# Tuning a minibinder against a DUF2383 domain-containing protein

The target is a DUF2383 domain-containing protein. Its binding site is largely helical, with exposed aromatic and aliphatic side chains bordered by polar and charged ones.

Target sequence: MKYSEKISNRLNNLLTRTYDAEKGYKLAQDKVDNPTVKKFLADKVQQRYNFGHELKKEIQTFGELPEKGGSIKGDLHRTWMNFTTTFTSDDTERILEEVERGEKASLEEYNEIINDDDMALAPSTENMLKKHRNEIKEALNNAKTYEEAVS

Starting 90-residue minibinder: DEFLEKLSPEQFKKLEEMVSEEQLEYIKENAEKVTKLFKLIVEIAREGSEEEWNELTSEENTELKKEIFGGDADLAQEFFMLFIEAVEEE

The predicted pose of the binder on its target:
């Protein structure tokens, strides 16, 4: 497999997770009443949109086709949660826990790419991935704080 | 009824352990409606139209949600995991 295809496949995995995270934060934002938490979620929606834009540009730079949407499993889960939630404090916590699960998976994938000795990353690509990884880690820590506050 | 027929014996046993006998009887009696609901969830997840979202909030589907889950978010999550396990991914 060519390097451009190999790196683009991994970036597309991140892009799919980024779309899932954006949709997850948006669902949580729509359901949460607490204005401080709602603002945090809105900021993360925008942040994940920006990540997606950056990932798409990088994939296109390698001459490959970016993914267009989130995962089928993620879409099913969000549809199910939308159907079954009653918008209680327990529902807010549950929505945030699902977002955290996805963010943890994203963090792991970013780290796997960044730390892969067989993947020779251009400095600009590495810097973008590290920036995203660090922002995801910060978002995950903040989400855990808000989850504990609403439980 | 396609949902219940897709469950392995192990998966069906798991369903029996999740819900009360009354909830299980309701699911069995309404198996076609439950199957239709899951198909609708899949359709909405792919590309949900306003018409499909409106159908999801129909009186029929609202009754299913009430009778099967009763507002129990943990039960709803376990049921979803069972649904995903029973349905092959594409």
């Amino acid at each position: 497999m060519k390097y451009s295809e190999k790196i683009s496949n991994r970036l597309n995995n991140l892009l799919t997770r980024t779309y899932d995270a954006e949709k997850g934060y948006k669902l949580a934002q729509d359901k949460v009443d607490n204005p401080t938490v709602k603002k945090f979620l809105a900021d993360k929606v925008q942040q994940r949109y920006n990540f997606g834009h950056e990932l798409k540009k990088e994939i296109q730079t390698f001459g490959e086709l970016p993914e267009k949407g989130g995962s089928i499993k993620g879409d099913l889960h969000r549809t199910w949660m939308n159907f079954t939630t009653t918008f209680t404090s327990d529902d807010t916590e549950r929505i945030l826990e699902e977002v955290e699960r996805g963010e943890k998976a994203s963090l792991e994938e970013y780290n796997e790419i960044i730390n892969d000795d067989d993947m020779a990353l251009a400095p600009s690509t590495e810097n973008m991935l590290k920036k995203h990884r660090n922002e995801i880690k910060e978002a995950l820590n903040n989400a855990k704080t808000y989850e504990e506050a609403v439980s | 009824d396609e949902f219940l027929e897709k469950l392995s014996p192990e998966q069906f046993k798991k369903l029996e352990e999740m819900v009360s006998e009354e909830q299980l009887e309701y699911i069995k009696e309404n198996a076609e409606k439950v199957t239709k609901l899951f198909k609708l969830i899949v359709e909405i997840a792919r590309e949900g139209s306003e018409e499909e979202w409106n159908e999801l909030t129909s009186e029929e589907n609202t009754e299913l949600k009430k009778e099967i889950f009763g507002g129990d978010a943990d039960l709803a999550q376990e049921f979803f995991m069972l649904f995903i396990e029973a349905v092959e991914e594409e």

All structures and binding outcomes here are computed predictions, with no experimental measurements behind them.

In the starting model, binder helix 3 lies against target L76, T79, W80 and F83. Helices 4 and 5 gather around target F83, while helix 6 covers target W80 and reaches target R94. Each mutant is built on and compared with the parent, meaning the best design so far. Residues belong to the binder unless marked as the target's.

## Around target F83 and its helix

The first mutation, L56→F, replaces a helix 4 leucine resting on target F83. When binding is modelled, the result is a large loss relative to the parent. The mutant has no reliable docked arrangement, so there are no new contacts to inspect. A rigid ring may be too bulky for the space leucine occupies.

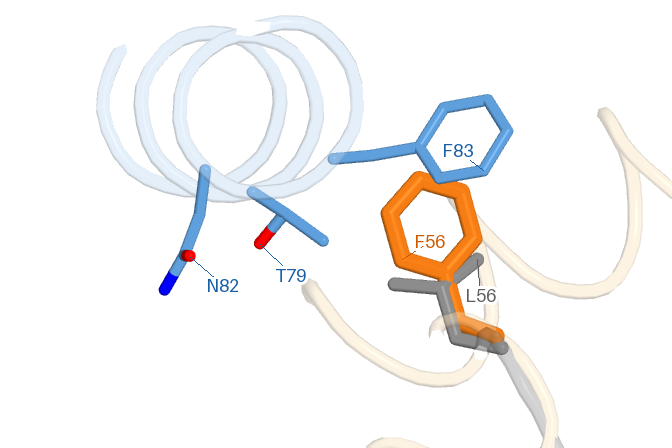
L56→F laid onto the parent's pose beside target T79, N82 and F83, with the old side chain gray, the new one orange and target residues blue. Each close-up shows one of several predicted models, with close polar atoms joined by dashes; the text follows the consensus of the predictions, so the two can differ.

K65→M changes a helix 5 lysine that lies against target F83 and T84 and hydrogen-bonds to the backbone of the former. In silico, affinity improves greatly, and this mutant becomes the parent. M65 touches target F83 and F87, and K66 and F69 also reach target F87. A flexible, uncharged chain probably suits these rings well enough to outweigh the hydrogen bonds lost here and between Q77 and target H77.

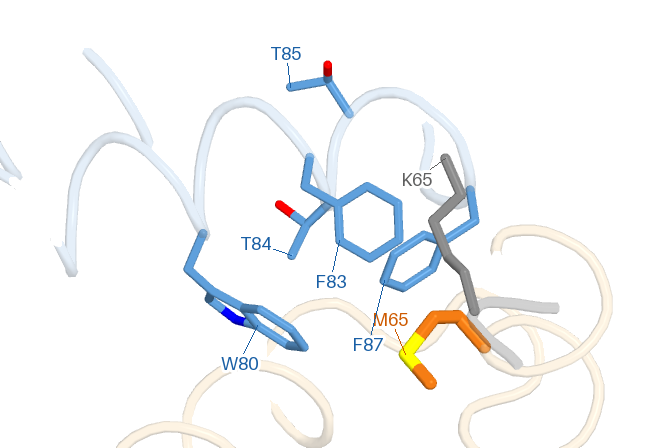
K65→M with target W80, F83, T84 and F87.

Next comes A45→K + M65→K + A76→I + E88→M. In the parent, A45 sits on target D75 and L76, M65 on target F83 and F87, and E88 pairs with target K73. A76 touches target F87 and hydrogen-bonds through its backbone to target W80. The combination is a large predicted loss for binding, and no dependable complex emerges. Restoring the lysine at 65 plausibly contributes, but the individual effects cannot be separated.

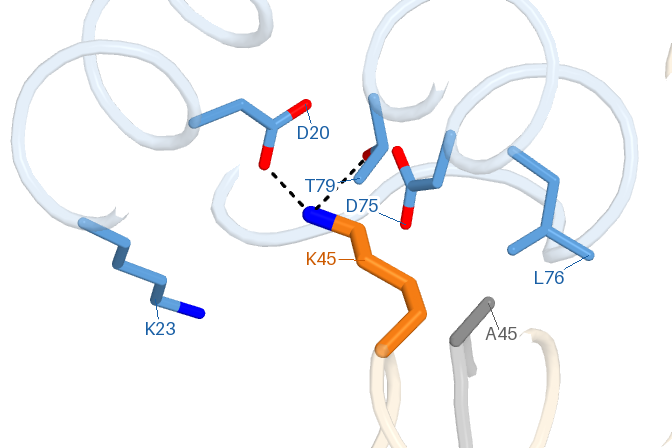
A45→K with target D20, K23, D75, L76 and T79.

W53→L shrinks a helix 4 tryptophan that covers target N82 and F83. As a result, a great deal of computed affinity is lost. Leucine only grazes target N82, while I41 loses target F83 and F69 loses target W80. The broad indole seems both to supply contact surface and to help seat the neighboring helices.

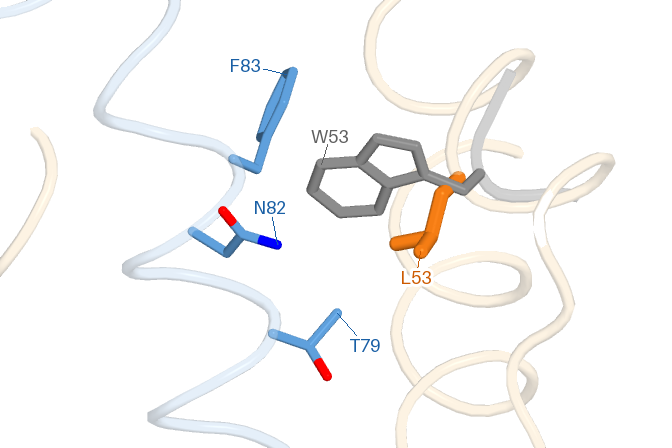
W53→L with target T79, N82 and F83.

## Helix 6 and the patch around target R94

R46→K + T62→I + Q77→W + M81→D alters lightly engaged positions. R46 and M81 have no lasting target contact, T62 brushes target F83, T86 and F87, and Q77 brushes target H77 and W80. According to the prediction, the set makes the binder better at holding the target, and all four mutations carry forward.

W77 now spreads across target H77, W80, M81, R94 and E98. D81 forms a salt bridge with target R101, I62 leans on target T86, and K46 stays uninvolved. Added buried surface and charge pairing are both plausible reasons, though no single mutation can take the credit.

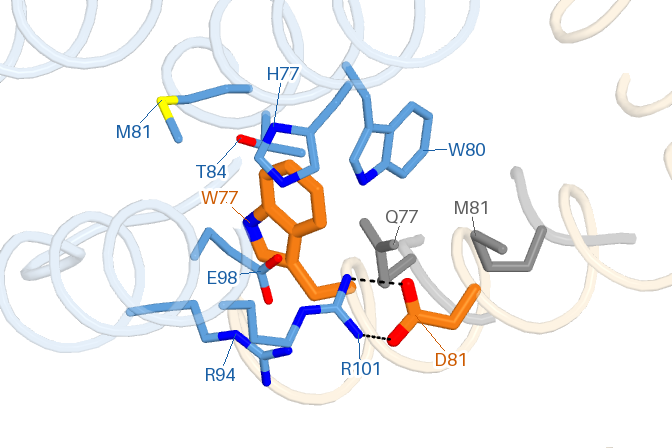
Q77→W and M81→D with target H77, W80, M81, R94, E98 and R101.

A73→Y replaces a helix 6 alanine that meets target T88 and R94. Swap in tyrosine and the design ends up a weaker predicted binder. The ring adds target T84 and D91, but I62 comes off target T86, and F69 and A76 come off target F87. Making room for it may disturb more useful packing nearby.

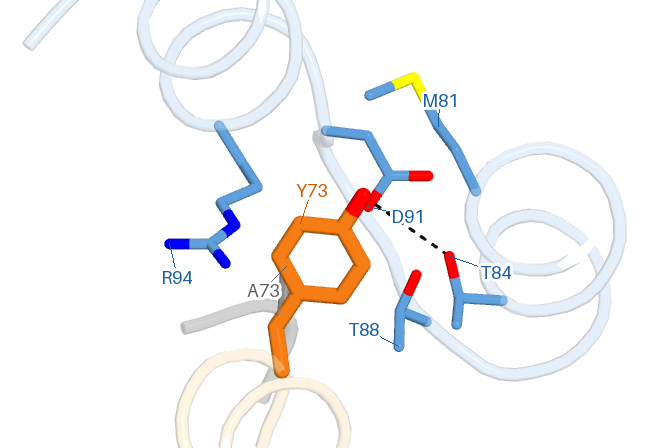
A73→Y with target T84, T88, D91 and R94.

## Helices 4 and 5 along target N82 to F87

L56→F is now tried in the current parent, where the leucine still contacts target F83. Modelled binding shows a large loss relative to that parent. F56 keeps the contact, while I62 loses target T86. That modest change hardly explains so large a drop, but the same outcome in two backgrounds suggests that leucine's shape fits better.

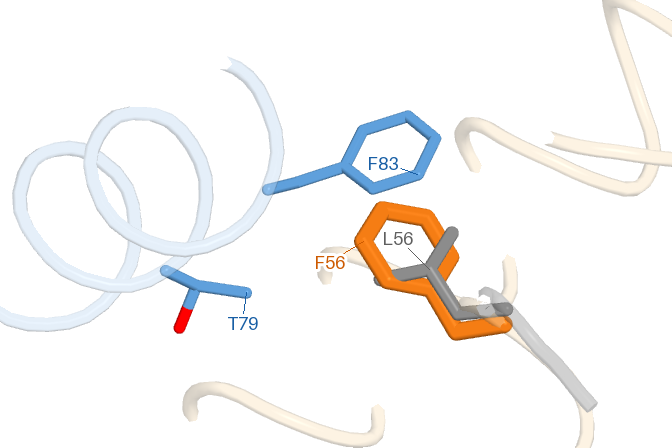
L56→F with target T79 and F83.

N61→Q lengthens a helix 5 asparagine that only skims target F83. In silico, affinity declines sharply. Q61 finds no stable partner on the target, L56 loses target F83 and I62 loses target T86. I44 and W53 pick up contacts, but E50 approaches the like-charged target D75. The asparagine may matter mainly for positioning helices 4 and 5.

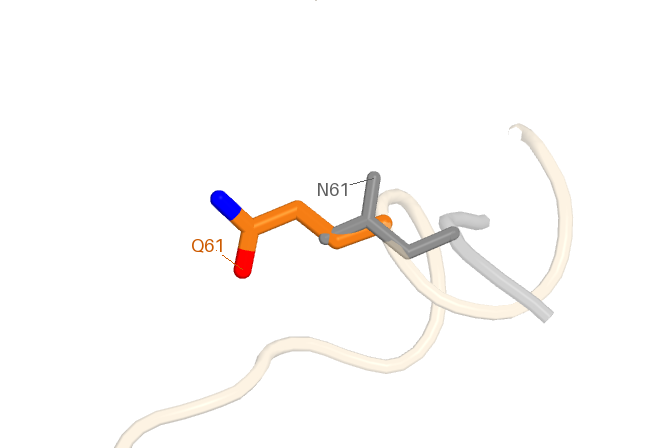
N61→Q, with no target residue near enough to be drawn.

K66→Y exchanges a helix 5 lysine that lies along target F87. The mutation is predicted to be roughly binding-neutral, so the parent keeps K66. Tyrosine makes only glancing contact with target F87, which suggests that the ring is not placed to stack on it.

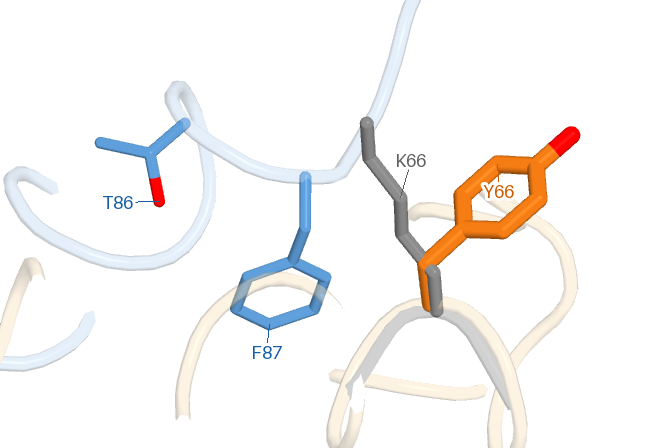
K66→Y with target T86 and F87.

T57→R replaces a helix 4 threonine in contact with target F83. As a result, predicted affinity is gained, and R57 joins the parent. Arginine hydrogen-bonds to target N82, W53 trades target F83 for target T79, and F69 recovers target W80. A long hydrogen-bond donor probably suits this polar spot, although the repacking may also help.

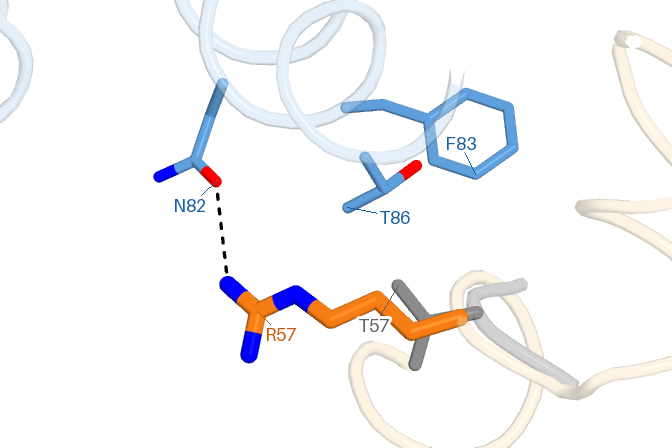
T57→R with target N82, F83 and T86.

## Helices 3 and 6 facing target L76 and W80

F83→M concerns the binder's own F83, a helix 6 residue with no persistent target contact. According to the prediction, the mutant is hardly better or worse at holding the target, and it is not kept. Methionine also stays off the interface. V42 loses target L76 and F69 loses target W80, apparently at little cost.

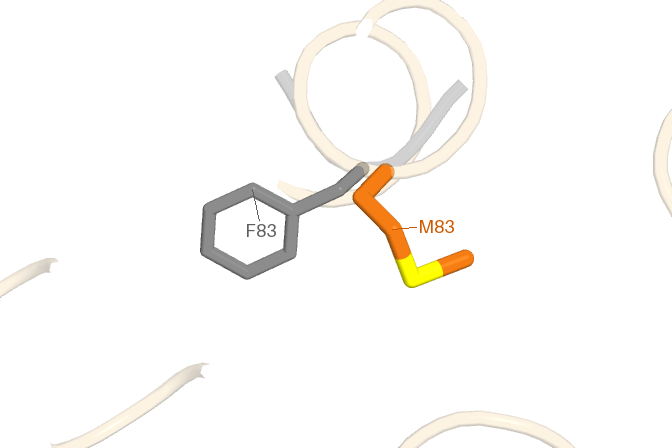
Binder F83→M, with no target residue close enough to show.

A45→V enlarges the helix 3 alanine tucked against target D75 and L76. With valine swapped in, the design is expected to be a much weaker binder. V45 touches the same residues, but I84 and E88 now press on target K73, and R57 gives up its hydrogen bond to target N82 for contact with target T86. The branched side chain may act as a wedge that shifts distant parts of the interface.

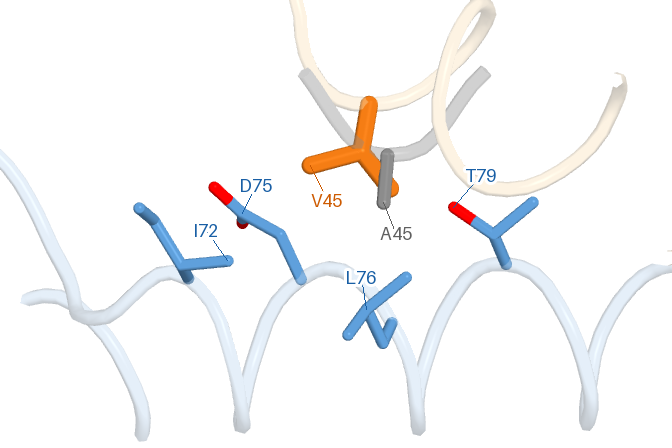
A45→V with target I72, D75, L76 and T79.

A76→K changes the helix 6 alanine that touches target F87 and hydrogen-bonds through its backbone to target W80. The computed result for binding is a large loss against the parent. Yet lysine keeps that bond, lies against target W80, hydrogen-bonds to target T84 and T88, and pairs with target D90. Meanwhile A73 loses target T88, and I62 moves from target T86 to F87. The contacts alone do not explain the drop; crowding and the cost of stripping water from a charge may outweigh the new bonds.

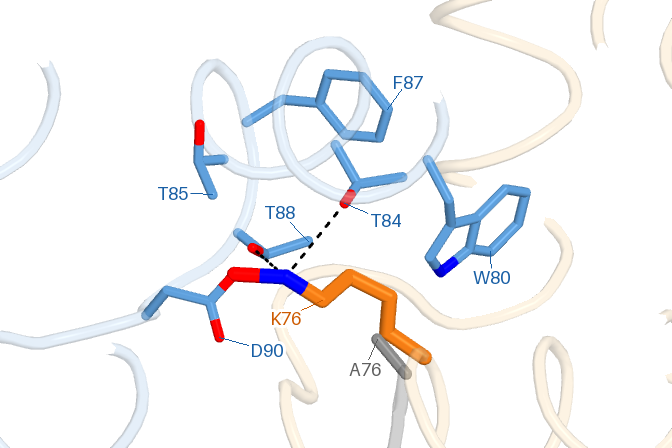
A76→K with target W80, T84, F87, T88 and D90.

## The aromatic center and the binder's periphery

R57→T + M65→K + D72→N + W77→I spans much of the site. R57 bonds to target N82, M65 contacts target F83 and F87, loop residue D72 grazes target T88, and W77 covers the patch around target W80 and R94. In silico, affinity falls far below the parent's, and the binder cannot be placed with confidence. Undoing two individually favorable mutations is a likely cause, leaving the effects of N72 and I77 unresolved.

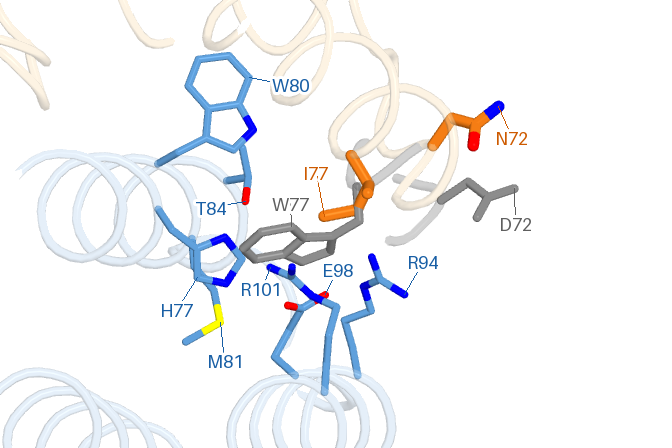
W77→I and D72→N with target H77, W80, M81, R94 and E98.

E2→D shortens a helix 1 glutamate that makes no regular contact with the target. It is essentially binding-neutral in the model, and E2 stays. Aspartate keeps the charge and likewise finds no target partner, which probably explains the indifference.

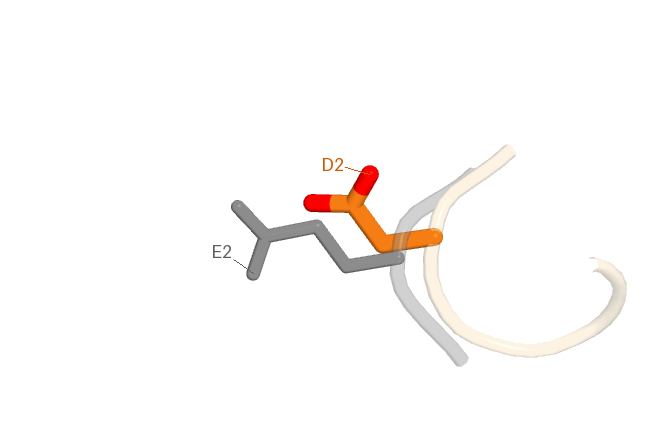
E2→D, with no target residue within drawing range.

I62→Y + A73→N + W77→T + F80→N alters helices 5 and 6. I62 touches target T86, A73 meets target T88 and R94, and W77 and F80 share target H77 and W80, among other partners. With these changes, much of the predicted affinity is lost. Y62 moves to target F87, N73 retains only target R94, T77 skims target W80 and R94, and N80 retains only target W80. The salt bridge from D74 to target R94 also disappears. Losing aromatic cover is a reasonable explanation, but no mutation is tested alone.

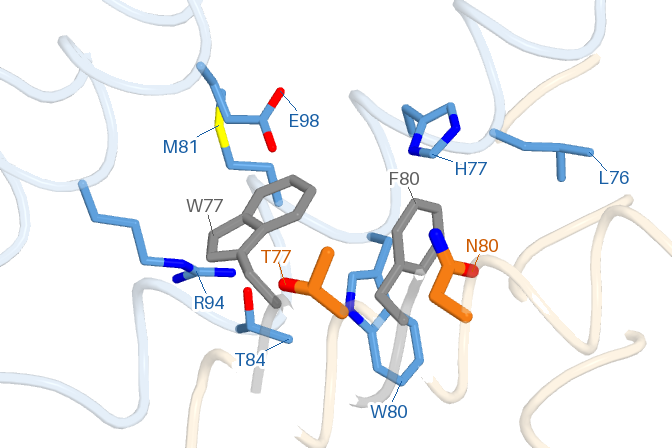
W77→T and F80→N with target L76, H77, W80, M81 and R94.

I41→D replaces a helix 3 isoleucine seated on target T79 and W80. According to the prediction, it makes the binder far worse at holding the target. Aspartate touches the same residues, but W53 loses target T79, F69 loses target W80, and R57 no longer bonds to target N82. Burying a carboxylate without a countercharge is the likely penalty.

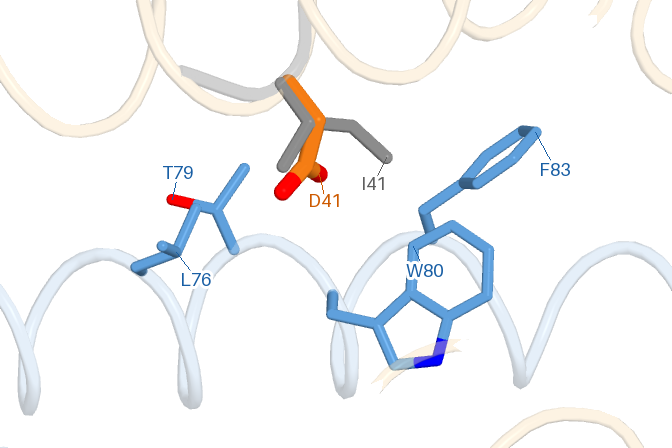
I41→D with target L76, T79, W80 and F83.

## The interface as a whole

The best design is the parent established by T57→R. It carries R46→K + T57→R + T62→I + K65→M + Q77→W + M81→D, has a confidently modelled interface, and is predicted to bind far better than the start.

Final sequence: DEFLEKLSPEQFKKLEEMVSEEQLEYIKENAEKVTKLFKLIVEIAKEGSEEEWNELRSEENIELMKEIFGGDADLAWEFFDLFIEAVEEE

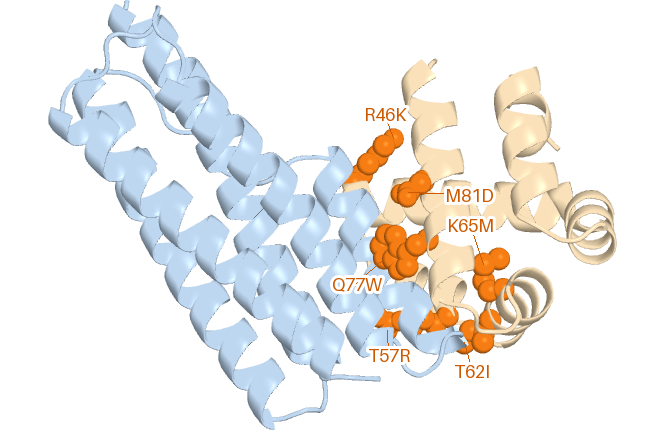
The final complex, with the target pale blue, the binder pale orange and side chains that differ from the start as orange spheres.

The predictions favor a nonpolar surface over target L76, T79, W80, F83 and F87. That means a hydrophobic residue at binder position 41, a broad tryptophan at 53, leucine at 56 and methionine over lysine at 65, with F38, F69 and F80 surrounding target W80. W77 and I62 extend this surface, though their support comes from grouped mutations.

Polar side chains are favored at the edges, most clearly R57 opposite target N82. The final model also pairs D74, D81 and E88 with target R94, R101 and K73, respectively, though none of these is tested alone.

The predictions argue against extra bulk at 45, 56, 73 and 76, lengthening N61, and putting charge into the nonpolar center. Above all, they favor keeping the close-fitting alanines small, even when a larger side chain would touch more of the target.